# Mutating a minibinder against a HicB family antitoxin

The target was a type II toxin-antitoxin system HicB family antitoxin from Cytophagales.

Target sequence: MKQATYRVLLRKEPEGVYTAIVPSIPGCVTWGETIEEAIAMAREAAEGCLEVYAEKGIPIDDDSETFEYSINLPVAPLTDQAA

Starting binder, the first template: SVRRQIRRHLRQLAFLLQVLGYDIEEFERELGLDSEDEYEIVFEKVRELFREEIRELSEKVREKMERWIERQIKLLRLIVKRREEQ

All structures and binding outcomes here were predicted by computation, and none was measured.

## Met65 to His and Arg71 to Lys

When Met65 to His and Arg71 to Lys were applied to the binder, contact with the target was predicted to weaken. Met65 had rested against the target's Gly48 and Val52, whereas histidine touched only Val52. Lys71 preserved arginine's backbone hydrogen bonds and packing with the target's Trp31, and its contact with Met41, but lost the salt bridge to Glu37. Either mutation could have been responsible, and the template was retained.

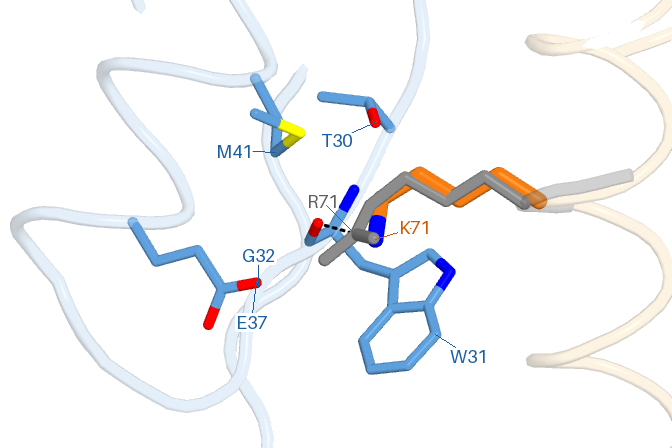
Arg71 to Lys beside the target's Trp31, Glu37 and Met41, with the old side chain gray, the new one orange and target residues blue. Each close-up shows one of several predicted models, with close polar atoms joined by dashes; the description keeps to bonds found in a majority of the models.

## Leu57 to Ala and Leu75 to Thr

The mutant combining Leu57 to Ala and Leu75 to Thr was expected to bind far less avidly than the template. Leu57, in a binder loop, had lain against the target's Glu55, and Leu75, in helix 4, against its Trp31. Both replacements offered less nonpolar surface, a plausible cost, but the mutant could not be placed reliably on the target, so its contacts were unknown.

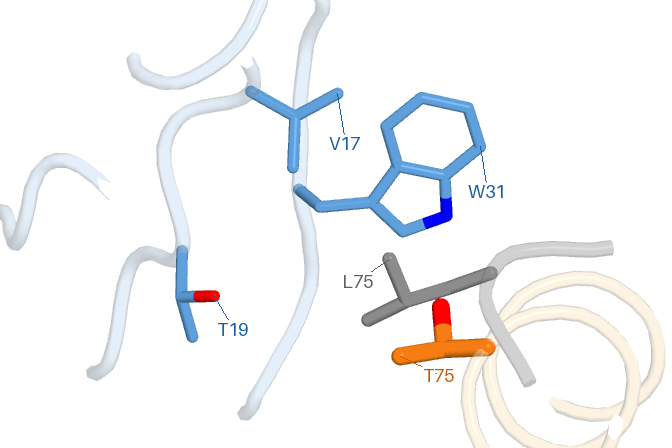
Leu75 to Thr, with the target's Val17, Thr19 and Trp31.

## Gln72 to Gly and Leu78 to Phe

Gln72 to Gly and Leu78 to Phe were examined together, and predicted binding was greatly diminished. Phe78 reached the target's Val17 while keeping leucine's contact with Glu15, but the binder's Arg82 lost its salt bridge to that glutamate. Gln72 had only grazed the target strand from Val29 to Trp31, and glycine made no lasting contact. Glycine's flexibility may also have unsettled helix 4. Neither mutation was kept.

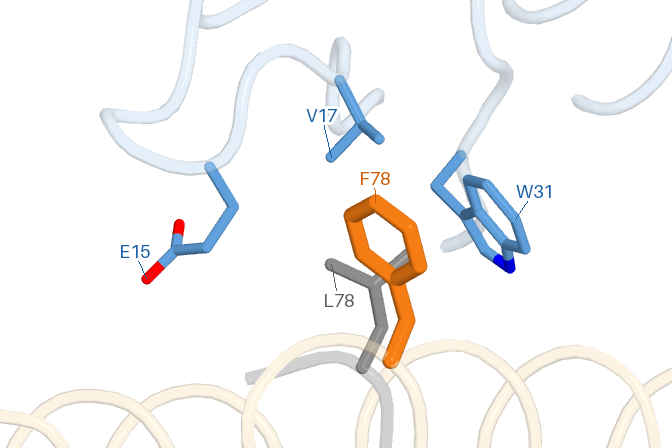
Leu78 to Phe, with the target's Glu15, Val17 and Trp31.

## His9 to Asn and Lys64 to Asn

With His9 to Asn and Lys64 to Asn, the modelled interaction weakened sharply. Binder position 9 had no steady contact before or after. Lys64, however, had packed against Gly48 and Glu51 on a target helix and formed a salt bridge with Glu51. The shorter, neutral asparagine merely brushed that helix, making this lost reach and charge the likelier cause.

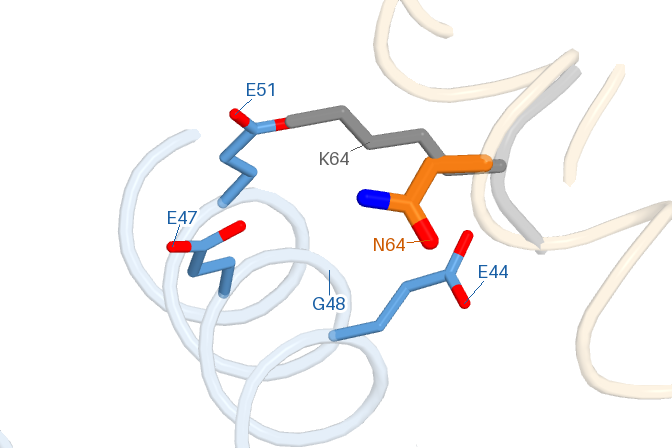
Lys64 to Asn, with the target's Glu44, Glu47, Gly48 and Glu51.

## Leu16 to Ile and Arg82 to Ala

The mutant carrying Leu16 to Ile and Arg82 to Ala was predicted to bind more avidly than the template. In helix 1, Ile16 kept leucine's contact with the target's Cys49 and added Gly27, which the binder's Phe15 now touched too. The binder's Val19 also reached the target's Lys56 and Ile58. Ala82 still touched the target's Glu15, though arginine's salt bridge to it and contact with Pro14 were gone. Broader packing along helix 1 may have outweighed those losses. This mutant became the template.

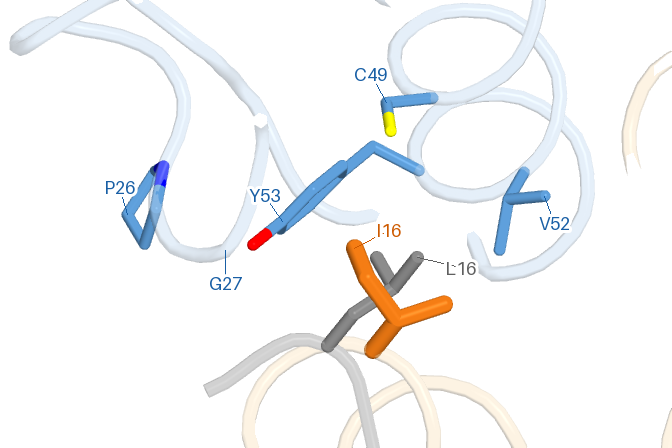
Leu16 to Ile, with the target's Pro26, Gly27, Cys49, Val52 and Tyr53.

## Gln12 to Met and Gln72 to Glu

Gln12 to Met and Gln72 to Glu were introduced next, and computed binding was diminished. Both binder positions still packed against the target's Val29. In this template, though, Gln72 also made a hydrogen bond to the Val29 backbone, and Glu72 did not. A carboxylate cannot donate a hydrogen bond as an amide can, which may explain part of the decline. The template stood.

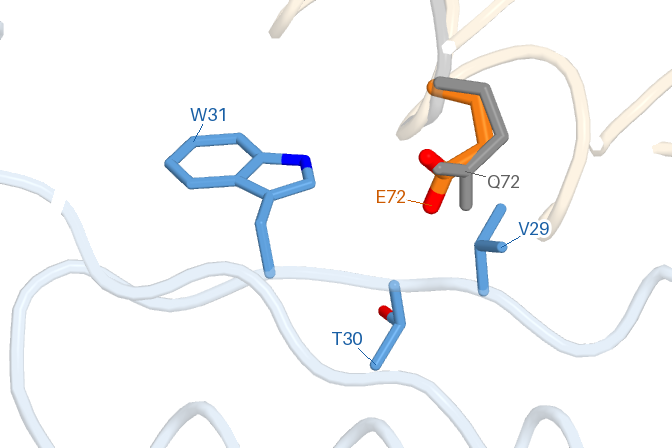
Gln72 to Glu, with the target's Val29, Thr30 and Trp31.

## Leu20 to Gln and Leu75 to Ile

When Leu20 to Gln and Leu75 to Ile were applied, contact with the target was expected to weaken greatly. Leu20 had packed on the target's Val52, whereas the polar glutamine found no steady partner. Leu75 had spanned the target's Thr19 and Trp31, but isoleucine, which branches nearer the backbone, reached only Trp31. The loss of packing at both sites probably outweighed a new salt bridge from the binder's Glu53 to the target's Lys56.

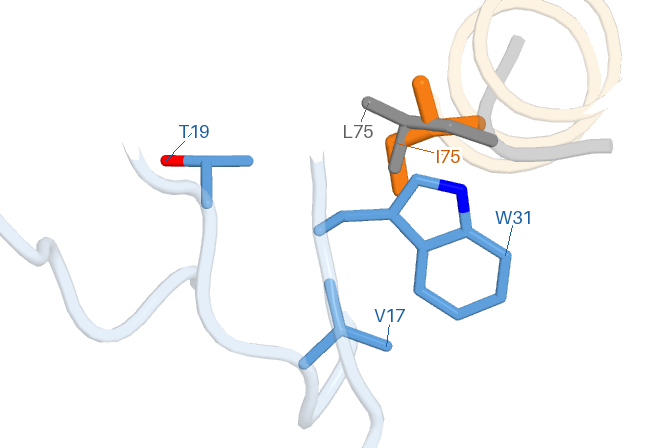
Leu75 to Ile, with the target's Val17, Thr19 and Trp31.

## Ile16 to Arg and Ser58 to Asp

The Ile16 to Arg and Ser58 to Asp mutant was predicted to bind much less avidly than the template. Arg16 touched the target's Gly27 and hydrogen-bonded to its backbone, but left Cys49, placing a charge where nonpolar packing had been. Ser58 had hydrogen-bonded to the target's Glu55. Aspartate made no steady contact, perhaps because the two carboxylates repelled each other. Both mutations were discarded.

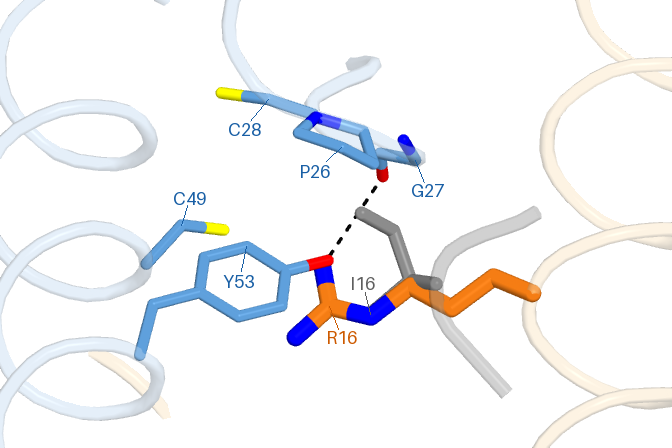
Ile16 to Arg, with the old binder laid onto the new pose, near the target's Pro26, Gly27, Cys49 and Tyr53.

## Leu20 to Pro and Leu75 to Tyr

Leu20 to Pro and Leu75 to Tyr were tested as a pair, and predicted binding was reduced. Tyr75 covered more of the target's strands than leucine, adding Val17 to Thr19 and Trp31. Pro20 gave up the target's Val52 and only skimmed Ile58, and proline also tends to disrupt helices. Any benefit from the aromatic ring may therefore have been masked. The template was unchanged.

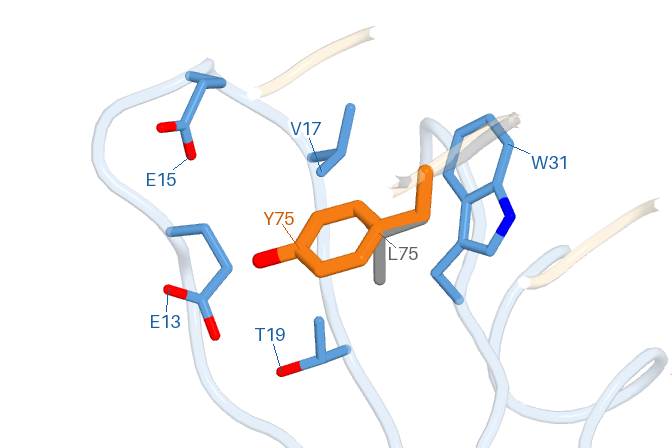
Leu75 to Tyr, with the target's Glu13, Glu15, Val17, Thr19 and Trp31.

## Ile16 to Val and Arg67 to His

With Ile16 to Val and Arg67 to His, the modelled interaction became much weaker. Valine, one carbon smaller than isoleucine, touched the target's Gly27 but not Cys49. His67 replaced arginine's salt bridge to the target's Glu44 with a hydrogen bond. The two effects could not be separated, but valine, like arginine at binder position 16, had lost Cys49, suggesting that this contact mattered.

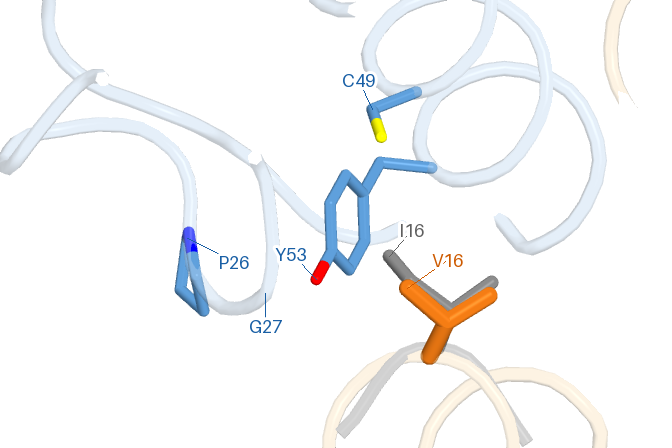
Ile16 to Val, with the target's Pro26, Gly27, Cys49 and Tyr53.

## Glu25 to Arg and Arg71 to His

The mutant with Glu25 to Arg and Arg71 to His was expected to bind more avidly than the template. His71 kept arginine's backbone hydrogen bonds with the target's Trp31 and its packing on Trp31 and Met41, and made a further hydrogen bond to Trp31. Like lysine earlier, it lacked the salt bridge to the target's Glu37, so that bridge appeared dispensable. Binder position 25 had no steady contact either way, although its charge reversal might have helped at a distance against this acidic target. Both mutations entered the template.

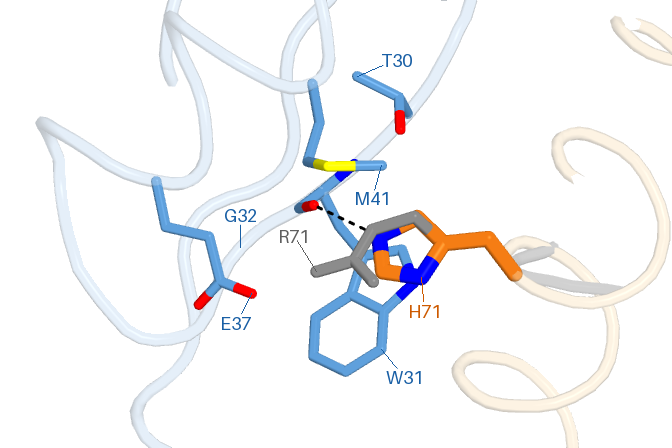
Arg71 to His, with the target's Trp31, Glu37 and Met41.

## Ile69 to Val and Leu75 to Phe

Ile69 to Val and Leu75 to Phe were examined together, and predicted binding was enhanced. Binder position 69 stayed clear of the target. Leu75 touched only the target's Trp31 in this template, whereas Phe75 spread across Glu13, Val17, Thr19 and Trp31. A broad, flat ring probably suited the face of these strands, consistent with tyrosine's wider reach. The binder's Gln12 also gained a hydrogen bond to the backbone of the target's Gly27. This mutant became the template.

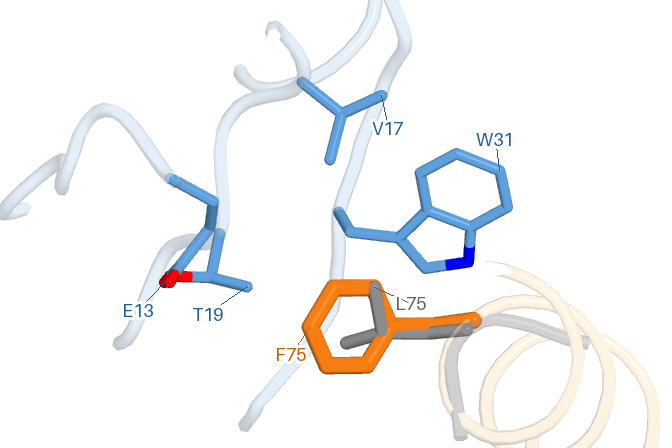
Leu75 to Phe, with the target's Glu13, Val17, Thr19 and Trp31.

## Leu57 to Arg and Met65 to Pro

When Leu57 to Arg and Met65 to Pro were applied, the interaction was predicted to weaken severely. Leu57 had packed on the target's Glu55, and Met65 on its Gly48 and Val52. No dependable model of the mutant complex emerged. Proline may have kinked helix 4, and arginine may have been unwelcome near the target's Lys56, but no contacts were available to confirm either idea.

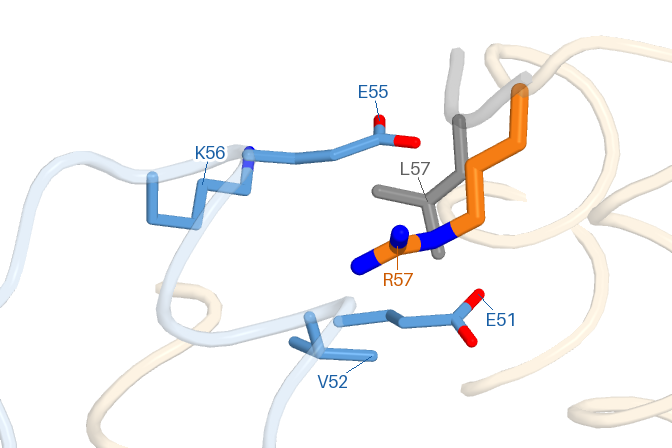
Leu57 to Arg, with the mutant laid onto the template's pose, near the target's Glu51, Val52, Glu55 and Lys56.

## Arg8 to Tyr and Met65 to Gln

The Arg8 to Tyr and Met65 to Gln mutant was expected to bind less avidly than the template. Tyr8 removed a positive charge from beside the target's Arg11 and packed on Val29, both apparently useful changes. Gln65 stayed on the target's Val52 but traded methionine's packing on Gly48 for a hydrogen bond to its backbone. A polar group may have suited that patch poorly, and the binder's Ile16 also lost the target's Cys49. Neither mutation was adopted.

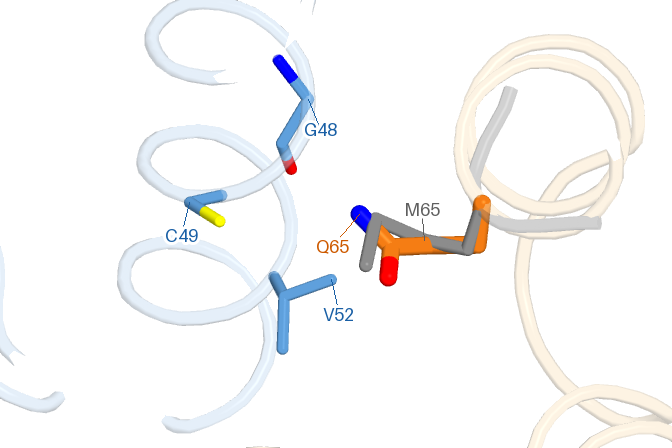
Met65 to Gln, with the target's Gly48, Cys49 and Val52.

## Arg4 to Ala and Leu57 to Lys

Arg4 to Ala and Leu57 to Lys were introduced together, and computed binding was greatly diminished. Neither residue at binder position 4 held a contact. Lys57 abandoned leucine's packing on the target's Glu55 and, instead of pairing with that acid, sat near the like-charged Lys56. The binder's Val61 also left the target's Glu51. Repulsion and lost packing were plausible causes, and the template was retained.

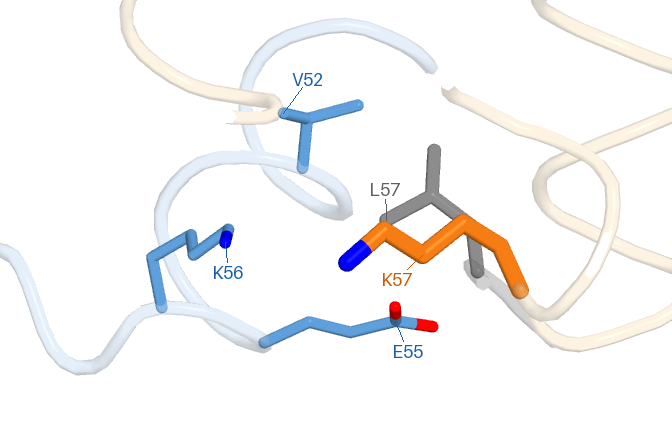
Leu57 to Lys, with the target's Val52, Glu55 and Lys56.

## Leu57 to Met and Met65 to Leu

With Leu57 to Met and Met65 to Leu, contact with the target was predicted to weaken sharply. Met57 kept the target's Glu55 and added Val52, while Leu65 touched the target's Gly48 and Val52 just as methionine had. These contacts did not explain the outcome. Farther away, the binder's His9 lost the target's Val29 and the binder's Gln12 lost its hydrogen bond to Gly27, hinting that small changes in shape had shifted the fit.

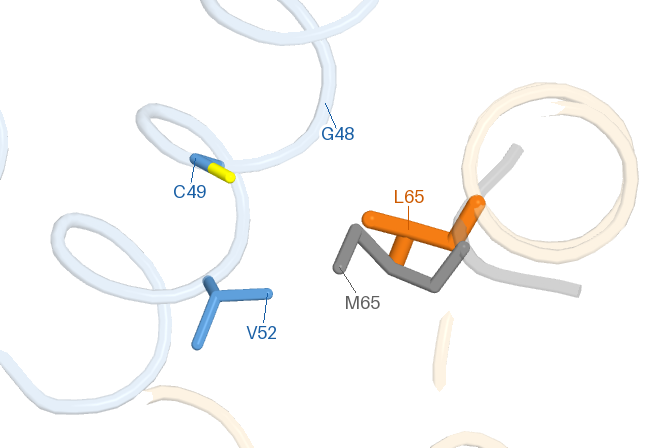
Met65 to Leu, with the target's Gly48, Cys49 and Val52.

## Leu20 to Glu and Leu57 to Ile

The mutant bearing Leu20 to Glu and Leu57 to Ile was expected to bind far less avidly than the template. Ile57 still packed on the target's Glu55. Glu20 formed a salt bridge with the target's Lys56 but surrendered Val52, as glutamine and proline had. The ion pair may have been a poor exchange for nonpolar packing, though isoleucine's different shape could also have contributed. The template stood.

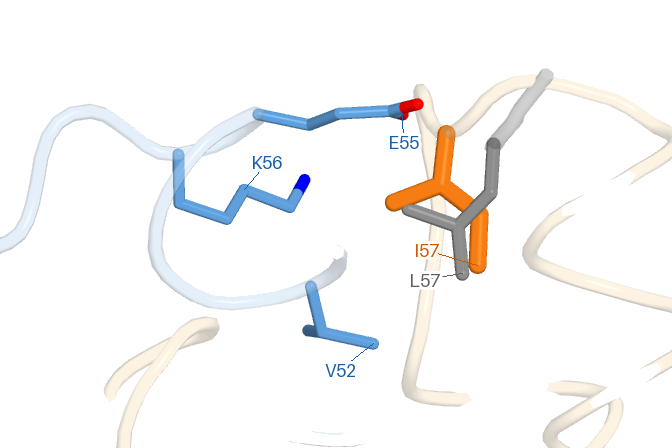
Leu57 to Ile, with the target's Val52, Glu55 and Lys56.

## Leu57 to Ser and Phe75 to Lys

Leu57 to Ser and Phe75 to Lys were examined together, and predicted binding fell steeply. Ser57 hydrogen-bonded to the target's Glu55 in place of leucine's packing. Lys75 gained a salt bridge to the target's Glu15 and still touched Val17 and Trp31, but lost Glu13 and Thr19. At both sites a polar interaction had replaced nonpolar coverage, apparently without compensating for it. Neither mutation was kept.

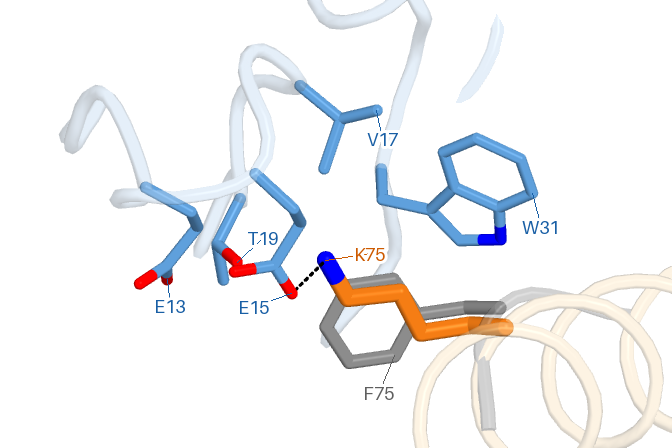
Phe75 to Lys, with the target's Glu13, Glu15, Val17, Thr19 and Trp31.

## The final design

The best design carried Leu16 to Ile, Glu25 to Arg, Ile69 to Val, Arg71 to His, Leu75 to Phe and Arg82 to Ala. Its interface was modelled with confidence, and it was predicted to bind far better than the starting binder.

Final sequence: SVRRQIRRHLRQLAFILQVLGYDIREFERELGLDSEDEYEIVFEKVRELFREEIRELSEKVREKMERWVEHQIKFLRLIVKAREEQ

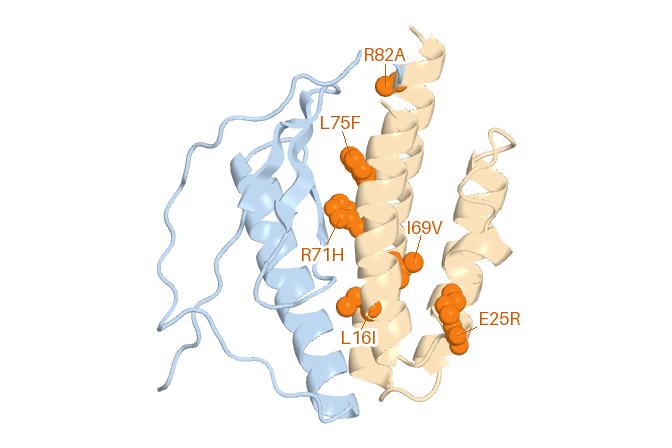
The final complex, with the target pale blue, the binder pale orange and side chains that differ from the start as orange spheres.

## What the target favored

Mutations always came in pairs, so individual preferences were inferred. On the target's strands, the predictions favored an aromatic ring at binder position 75, with phenylalanine covering Val17, Thr19 and Trp31. They also favored histidine at binder position 71, packing and hydrogen-bonding against the target's Trp31. The binder's Trp68, never mutated, bonded to the backbone of the target's Val29 and packed on Ala45.

Along the target's helix, the predictions favored nonpolar side chains of particular shapes: the binder's Ile16 against Cys49 and the Gly27 loop residue, Leu20 against Val52, Met65 against Gly48 and Val52, and Leu57 against Glu55. Every mutant that replaced Leu57 fared far worse in prediction, even with a similar residue. The favored polar partners were the binder's Lys64 for the target's Glu51, and Ser58 for Glu55.

The predictions argued against trading these nonpolar contacts for hydrogen bonds or salt bridges, and against glycine or proline in the binding helices. They also disfavored a positive charge at binder position 57, near the target's Lys56, and a negative one at 58, near its Glu55. Salt bridges to the target's Glu15, Glu37 and Glu44 appeared expendable, since the best design had none of them.